# Swaps in a minibinder against D,D-heptose 1,7-bisphosphate phosphatase

The target is D,D-heptose 1,7-bisphosphate phosphatase from Aquabacterium.

Target sequence: MARASVATSSTSVCQKTSSVPSGNCRCFAGDMARPLIILDRDGVVNHDSPLYVRSAEAWTPIDGAIEAIATMCRAGYDVVIATNQAGVAKGLIPVAELDQMHRKLEALVDAAGGQIARIYDCRHHPDHGCGCRKPQPGMLLKACLDFDQRPEAVCFVGDALTDMVAAARAGCQPVLVLTGKGQATQALAEFDPTIPVLGSLAEVPGWLARRGDATQRCPDIRTDGLRSCTPPPAPQ

Starting binder: QQQDDDDNAPPSPEDYENMRKYLKYLKKNNPYLYDFLKSFIPGGDIDEDNLEKYDLPPRVQRMMRRHARDYAKEGLPAKQLQ

Structure prediction before any mutation:
């Protein structure tokens, strides 16, 4: 659903029948590809459990997490989830309960006025050797591909060392939150101290706003918010 | 489709030259992304000098063209990966 590029529009929405080129093909915020952010689930969006989160009833959002996701959506981000769910392969989490957890997450975000654009989950046993289970970068790279983003333009928000390593391997910007395992992760000798650290997912929208993402702006916009660019050719 | 000439036109010779340079850069500097892209190539190794022979999924081809173009203009940051 959210994989469509910003330029993918129906002919009824983007009427290019006129040849009046006043400020033509100026880049507006709505014309740019939406920025992407990737979030871990357990310990970032919802409270983690050392015994796995095994049911939708046990799945509980961390305070402020749902509103933070909605805020990022209102700020123009596509928000996706990348999560290891080995409990499925271990027979500890029924697939129906995992699906219910994700429907619960999606419903809560929808009610707050946001949308989860996609959930990537790795259900493989840790011994499987797949490329998608973090710290392997496969889910992050798949998300970047699906949303037409360079990995370097994408943040991955996690709470564990495996998240930081997966982000580095993908070429994404790792961000640590101190919920879940985050305090323990920050204390590890191998933790890279240059990684941004935030108290929780609730702090991420403000942090993103302070970063300023030049990749979402037309590089030629200086005074009027318009980009000087060549108009696109006629529709296919 | 909707994006300029990238969506519907085959890559130009310049596009293939840019993609070749980008892939050689990735092989050294981001082997995880290189291996991810290789997974779309039937039979294993990428022949960077003959990319036009591959029938890549259109989204993969577009990503490679765009990233290669950006690499040609801006360079990619050197990235030390684990």
């Amino acid at each position: 659903m959210a994989r469509a590029s910003v330029a993918t529009s129906s002919t009824s929405v983007c009427q290019k029948t006129s040849s009046v080129p006043s400020g033509n093909c100026r880049c507006f915020a709505g014309d740019m590809a939406r920025p992407l952010i990737i979030l871990d689930r357990d310990g970032v969006v919802n409270h983690d459990s050392p015994l796995y989160v095994r049911s939708a009833e046990a799945w509980t959002p961390i305070d402020g997490a749902i509103e933070a996701i909605a805020t990022m959506c209102r700020a123009g981000y596509d928000v996706v989830i990348a999560t290891n769910q080995a409990g499925v392969a271990k027979g500890l989490i029924p697939v129906a309960e995992l699906d219910q957890m994700h429907r619960k997450l999606e419903a809560l975000v929808d009610a707050a006025g946001g949308q989860i654009a996609r959930i990537y989950d790795c259900r493989h046993h840790p011994d499987h050797g797949c490329g998608c289970r973090k710290p392997q970068p496969g889910m992050l790279l798949k998300a970047c591909l699906d949303f037409d983003q360079r990995p370097e333009a994408v943040c991955f928000v996690g709470d564990a060392l495996t998240d930081m390593v997966a982000a580095a391997r993908a070429g994404c910007q790792p961000v640590l939150v101190l919920t879940g395992k985050g305090q323990a992760t920050q204390a590890l000798a191998e933790f890279d101290p240059t990684i941004p650290v935030l108290g929780s997912l609730a702090e991420v929208p403000g942090w993103l706003a302070r970063r300023g993402d030049a990749t979402q702006r037309c590089p030629d916009i200086r005074t009027d918010g318009l980009r000087s660019c060549t108009p696109p050719p006629a529709p296919q | 489709q909707q994006q300029d000439d990238d969506d519907n036109a085959p890559p130009s010779p310049e596009d293939y030259e840019n993609m070749r340079k980008y892939l050689k850069y990735l092989k050294k500097n981001n082997p995880y992304l290189y291996d991810f892209l290789k997974s779309f190539i039937p039979g294993g190794d990428i022949d960077e000098d003959n990319l036009e022979k591959y029938d890549l999924p259109p989204r993969v081809q577009r990503m490679m063209r765009r990233h290669a173009r950006d690499y040609a203009k801006e360079g990619l940051p050197a990235k030390q990966l684990q």

All structures and binding effects described here are computed predictions, not measurements.

## R59K+M63F

R59K+M63F is predicted to stabilize the complex greatly and replaces the starting design as the running best. Both swaps lie in binder helix 4. R59 rests against target L145 and hydrogen-bonds to the backbone of target D146. K59 keeps the L145 contact and forms a salt bridge with D146, although it sits near the target's positive K142. At position 63, phenylalanine takes over from methionine against L145.

The charge pair may help, as may a broad, rigid ring over the leucine. The swaps arrive together and the binder shifts, so neither can take sole credit.

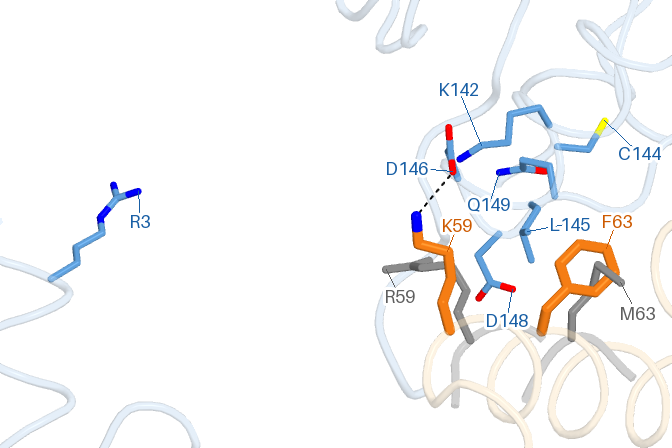
R59K+M63F near target K142, L145 and D146, with old side chains in gray, new ones in orange and target residues in blue. Only one of the repeated predictions is pictured each time, with dashes for its possible hydrogen bonds; a bond that most other predictions lack is treated as absent in the text.

## Y32Q+H67F

Y32Q+H67F is inferior by the score and is dropped. In binder helix 3, Q32 still meets target P137 and R169 but lacks the tyrosine's hydrogen bond to R169. In helix 4, H67 hydrogen-bonds to the side chain and backbone of target D148. F67 lies against target D148, Q149 and R150, but its ring has no polar atoms to make those bonds. Either polar loss could explain the decline.

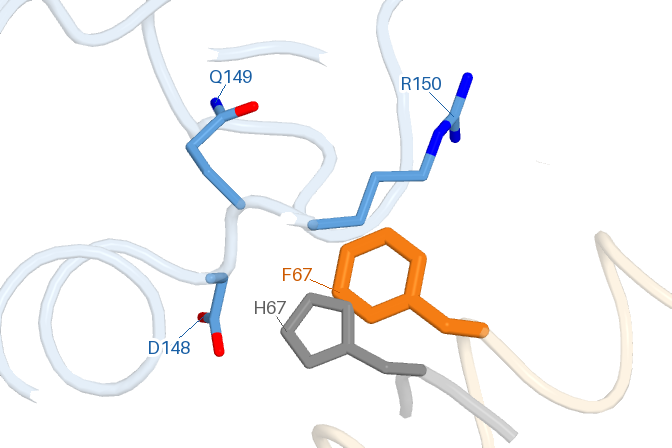
H67F beside target D148, Q149 and R150.

## A9L+Y32A

A9L+Y32A is predicted to be tolerated, with essentially no change, and the running best stays. Binder position 9, in a loop, has no lasting target contact with either side chain. A32 only grazes target P137, L141 and R169, giving up the tyrosine's packing and hydrogen bond. This suggests that Y32 is dispensable and makes H67F the likelier source of the previous mutant's decline.

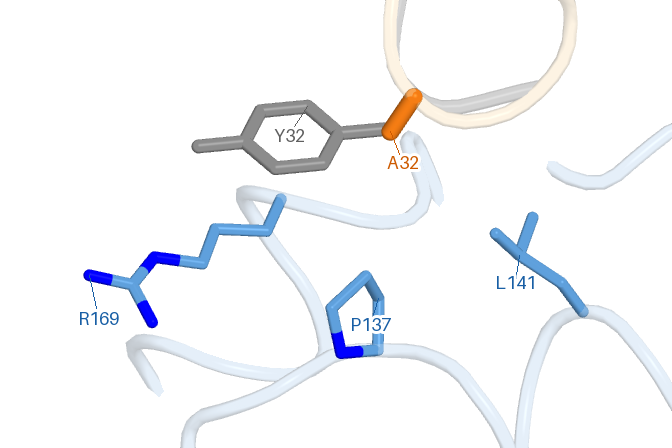
Y32A near target P137, L141 and R169, with the old binder overlaid on the new pose.

## F36N+Q80E

F36N+Q80E is predicted to be severely damaging. In the running best, F36 of helix 3 lies across target L141, K142 and L145, while loop residue Q80 touches target E152. The mutant cannot be placed reliably on the target, so its contacts are unknown. A small polar amide is probably a poor cover for the leucines, and E80 might repel E152, but the effects cannot be separated.

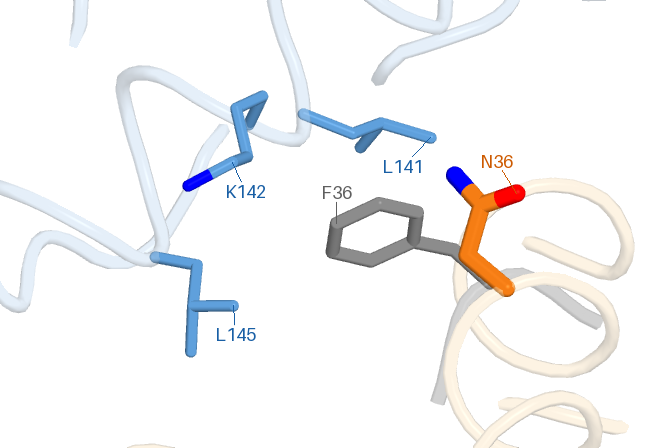
F36N near target L141, K142 and L145, with the mutant overlaid on the earlier design's pose.

## K59R+F63S

By the score, K59R+F63S is far inferior. Restoring the binder's arginine trades the salt bridge with target D146 for the original backbone hydrogen bond. S63 scarcely reaches target L145 and D148, and the binder moves. Both features of the earlier gain disappear together, which supports the value of the K59 and F63 pair without showing which matters more.

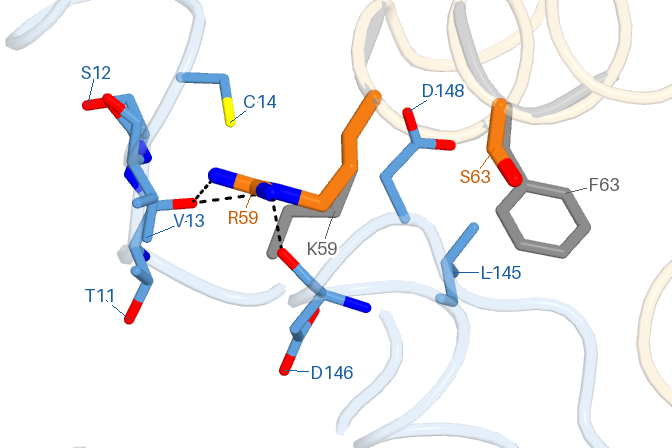
K59R+F63S near target L145, D146 and D148, with the old binder overlaid on the new pose.

## F36L+R66A

F36L+R66A is predicted to destabilize the complex strongly. Binder L36 remains hydrophobic but reaches only target L141, whereas the ring also spans K142 and L145. In helix 4, A66 loses the arginine's salt bridge to target D148 and merely brushes that residue. Binder V60 also leaves L145 as the pose changes. Reduced nonpolar coverage and the missing charge pair are both plausible causes.

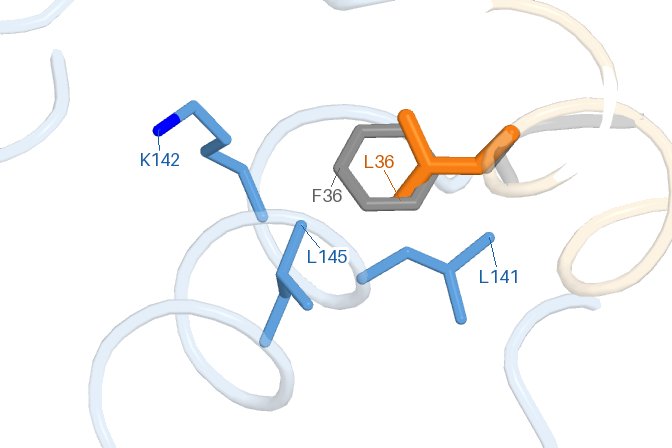
F36L near target L141, K142 and L145, with the old binder overlaid on the new pose.

## F40E+M64L

F40E+M64L is predicted to be advantageous, and both swaps join K59 and F63 in the running best. In helix 3, E40 preserves the phenylalanine's contact with target L145 and adds a salt bridge to target K142. Glutamate seems suited to this spot, offering methylene groups to the leucine and a negative tip to the lysine.

Position 64 in helix 4 has no persistent target contact before or after, though an indirect effect is possible. In the adjusted pose, binder F63 gains target Q149 and binder V60 loses L145.

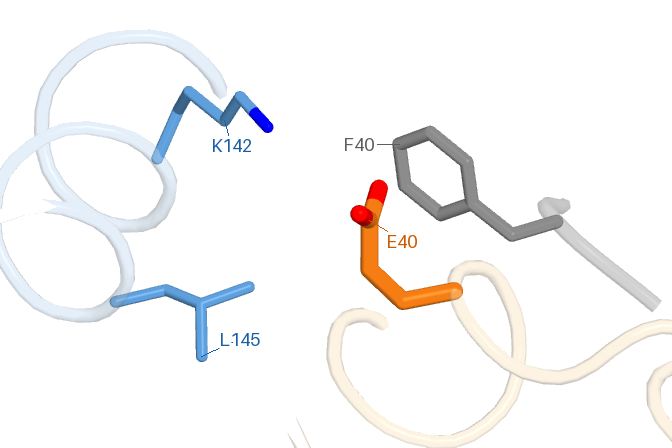
F40E beside target K142 and L145.

## R66E+P77A

R66E+P77A is predicted to destabilize the complex. The binder's salt bridge to target D148 gives way to a close approach of negative charges, which is expected to be repulsive. In a binder loop, A77 loses the proline's contacts with target R150 and E152, and binder F63 slips off D148. Charge reversal is a natural explanation, although the loop swap may share the blame.

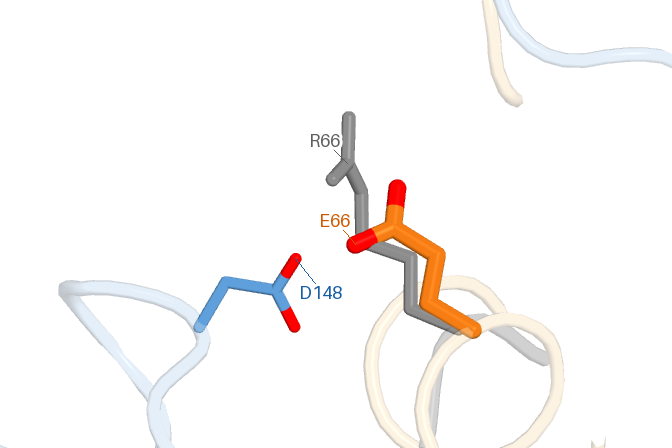
R66E near target D148, with the old binder overlaid on the new pose.

## L33Y+L37A

L33Y+L37A, both in binder helix 3, is predicted to be highly damaging. Y33 meets target L141 and P151 just as leucine does, and A37 gives up only a glancing touch on target L145. These local contacts do not explain so large a drop.

The binder does shift, and its H67 loses the hydrogen bond to the backbone of target D148, although its K59 also escapes target K142. A bulkier residue at 33 and a smaller one at 37 may alter how the helix sits.

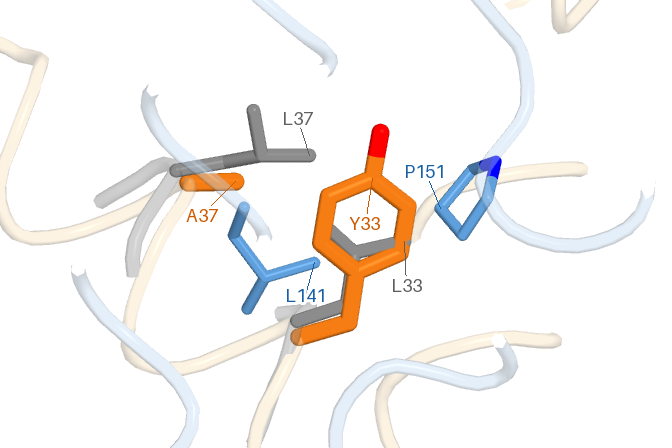
L33Y+L37A near target L141 and P151, with the old binder overlaid on the new pose.

## F36N+E40G

F36N+E40G is far inferior by the score. Binder N36 retains target L141 but loses K142 and L145. G40 has no side chain to pair with K142 or lean on L145, and glycine may also loosen helix 3. Elsewhere, binder F63 loses target D148. Replacing F36 again accompanies a large decline, pointing to the ring's importance, though always alongside another swap.

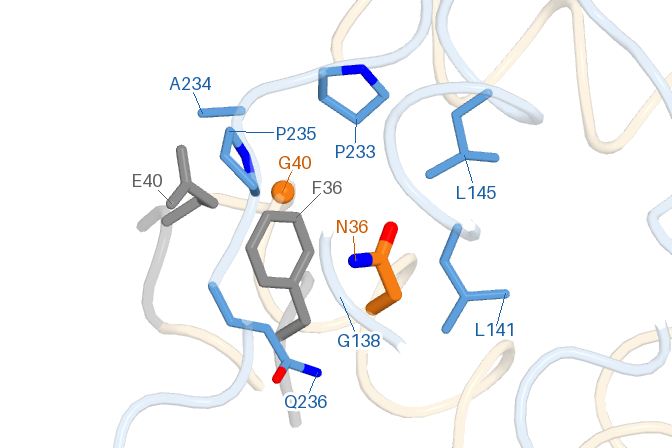
F36N+E40G near target G138, L141 and L145.

## Y22D+E40Y

Y22D+E40Y is predicted to be damaging. In binder helix 2, Y22 only skims target R150, and D22 makes no lasting contact. Y40 keeps target L145 but cannot form the salt bridge to K142, and binder F63 again leaves target D148. Glutamate at 40 has now fared better than both phenylalanine and tyrosine, which suggests that a ring is not the best fit, though neither comparison isolates the position.

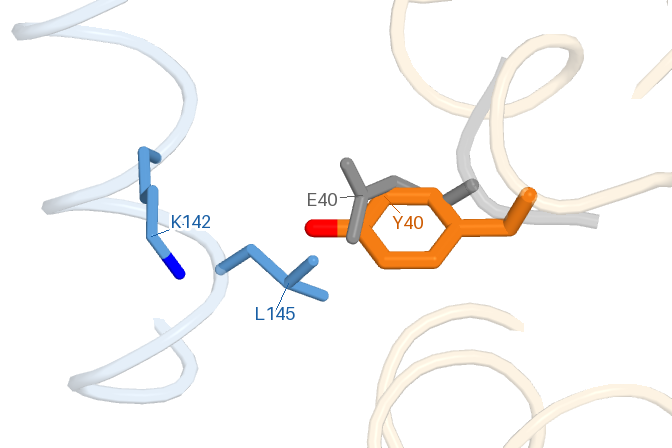
E40Y beside target K142 and L145.

## D4E+H67N

The mutant D4E+H67N is inferior by the score. Position 4 in binder helix 1 has no steady partner on the target with either acid. N67 keeps target R150 but loses Q149 and the hydrogen bonds to D148, and binder F63 also parts from D148. H67N is the likelier cause: polarity alone apparently cannot replace the reach and geometry of histidine.

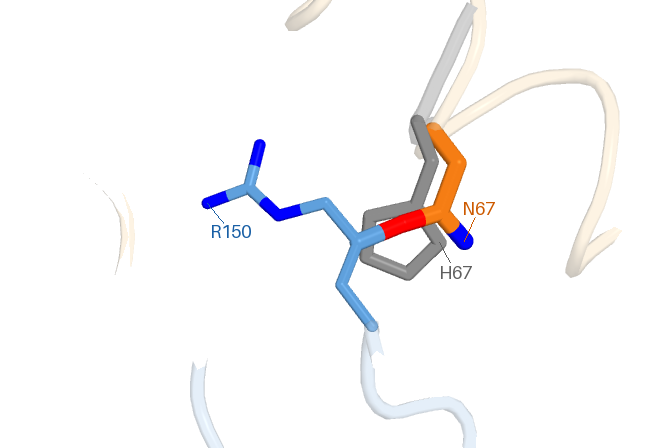
H67N near target R150, with the old binder overlaid on the new pose.

## Y32P+L76G

Y32P+L76G is predicted to be tolerated, about level with the running best, and is not carried forward. Binder P32 touches target R169 but loses the hydrogen bond to it and the contact with P137. In a binder loop, G76 gives up the leucine's contact with target R150. Proline often disturbs helices, so its acceptance is further evidence that little depends on the tyrosine at 32.

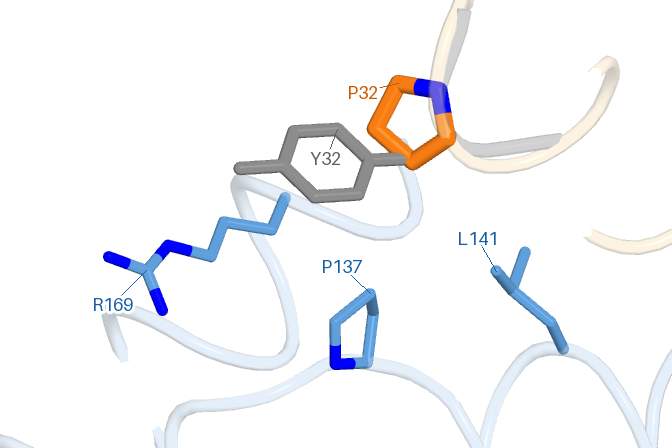
Y32P near target P137, L141 and R169, with the old binder overlaid on the new pose.

## Y32A+L33M

Y32A+L33M is predicted to stabilize the complex and becomes the running best. Binder A32 makes only faint contact with target P137, L141 and R169, while M33 retains the leucine's partners, target L141 and P151. As the binder resettles, its L37 comes to rest on target L145 and its E40 loses the salt bridge to target K142.

Flexible methionine beside a small alanine may let helix 3 fit the leucines more closely. The neutral result for A9L+Y32A hints that L33M matters, but that mutant has a different background.

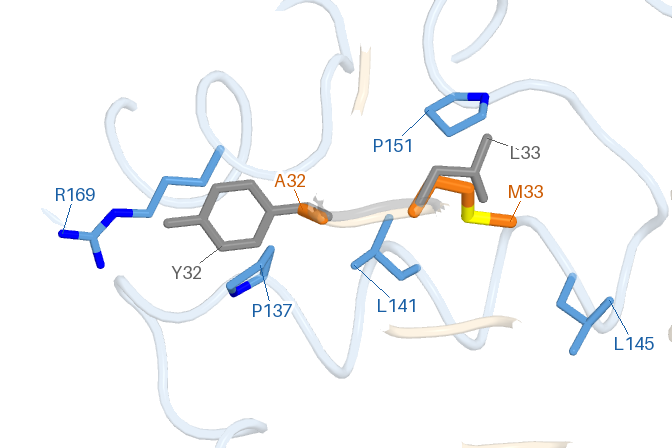
Y32A+L33M near target P137, L141, L145, P151 and R169, with the old binder overlaid on the new pose.

## R66K+H67D

R66K+H67D is predicted to destabilize the complex severely. Binder K66 stays positive and touches target D148, yet forms no salt bridge. D67 keeps only target R150, losing Q149 and the hydrogen bonds to D148. The shifted binder brings its R62 onto D148 but lifts its L37 off target L145. The loss of specific bonds to D148 probably contributes, and an acid near that aspartate may add to the cost.

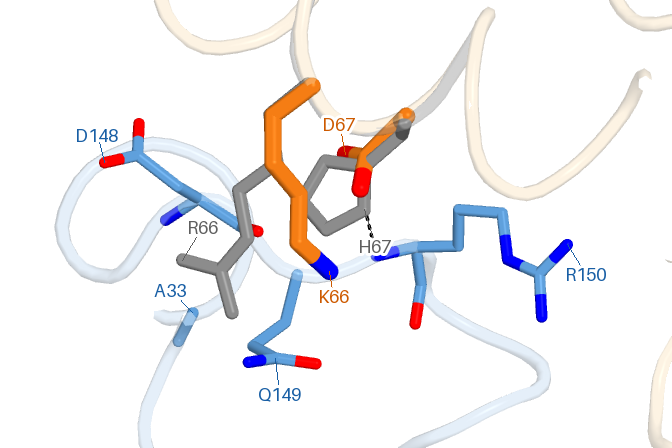
R66K+H67D near target D148, Q149 and R150, with the old binder overlaid on the new pose.

## The final design and what the predictions favor

The overall best carries Y32A+L33M+F40E+R59K+M63F+M64L. It is far superior to the start by the score, and its interface is modelled with confidence.

Final binder: QQQDDDDNAPPSPEDYENMRKYLKYLKKNNPAMYDFLKSEIPGGDIDEDNLEKYDLPPKVQRFLRRHARDYAKEGLPAKQLQ

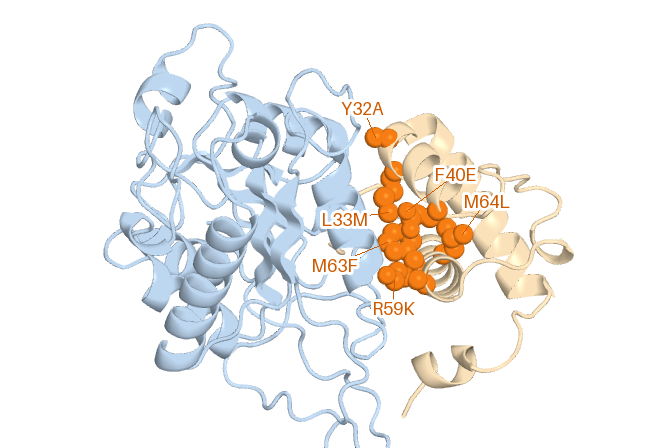
The final complex, with the target in pale blue, the binder in pale orange and side chains that differ from the start as orange spheres.

The predictions favor a binder that covers target L141 and L145 with nonpolar side chains from helices 3 and 4: phenylalanines at 36 and 63, methionine at 33 and leucine at 37. Beside that patch, they favor precise polar partners for the target's acids: lysine at 59 for D146, and arginine at 66 with histidine at 67 for D148. Glutamate appears to suit binder position 40, although its salt bridge is absent from the final model, and position 32 can be small.

The swaps to avoid are those that shrink either phenylalanine, remove the arginine at 66 or replace the histidine at 67, along with the combination L33Y+L37A. Even conservative choices such as F36L and R66K occur in mutants with large predicted losses. Because every mutant carries a pair of swaps, these preferences for individual positions remain inferences.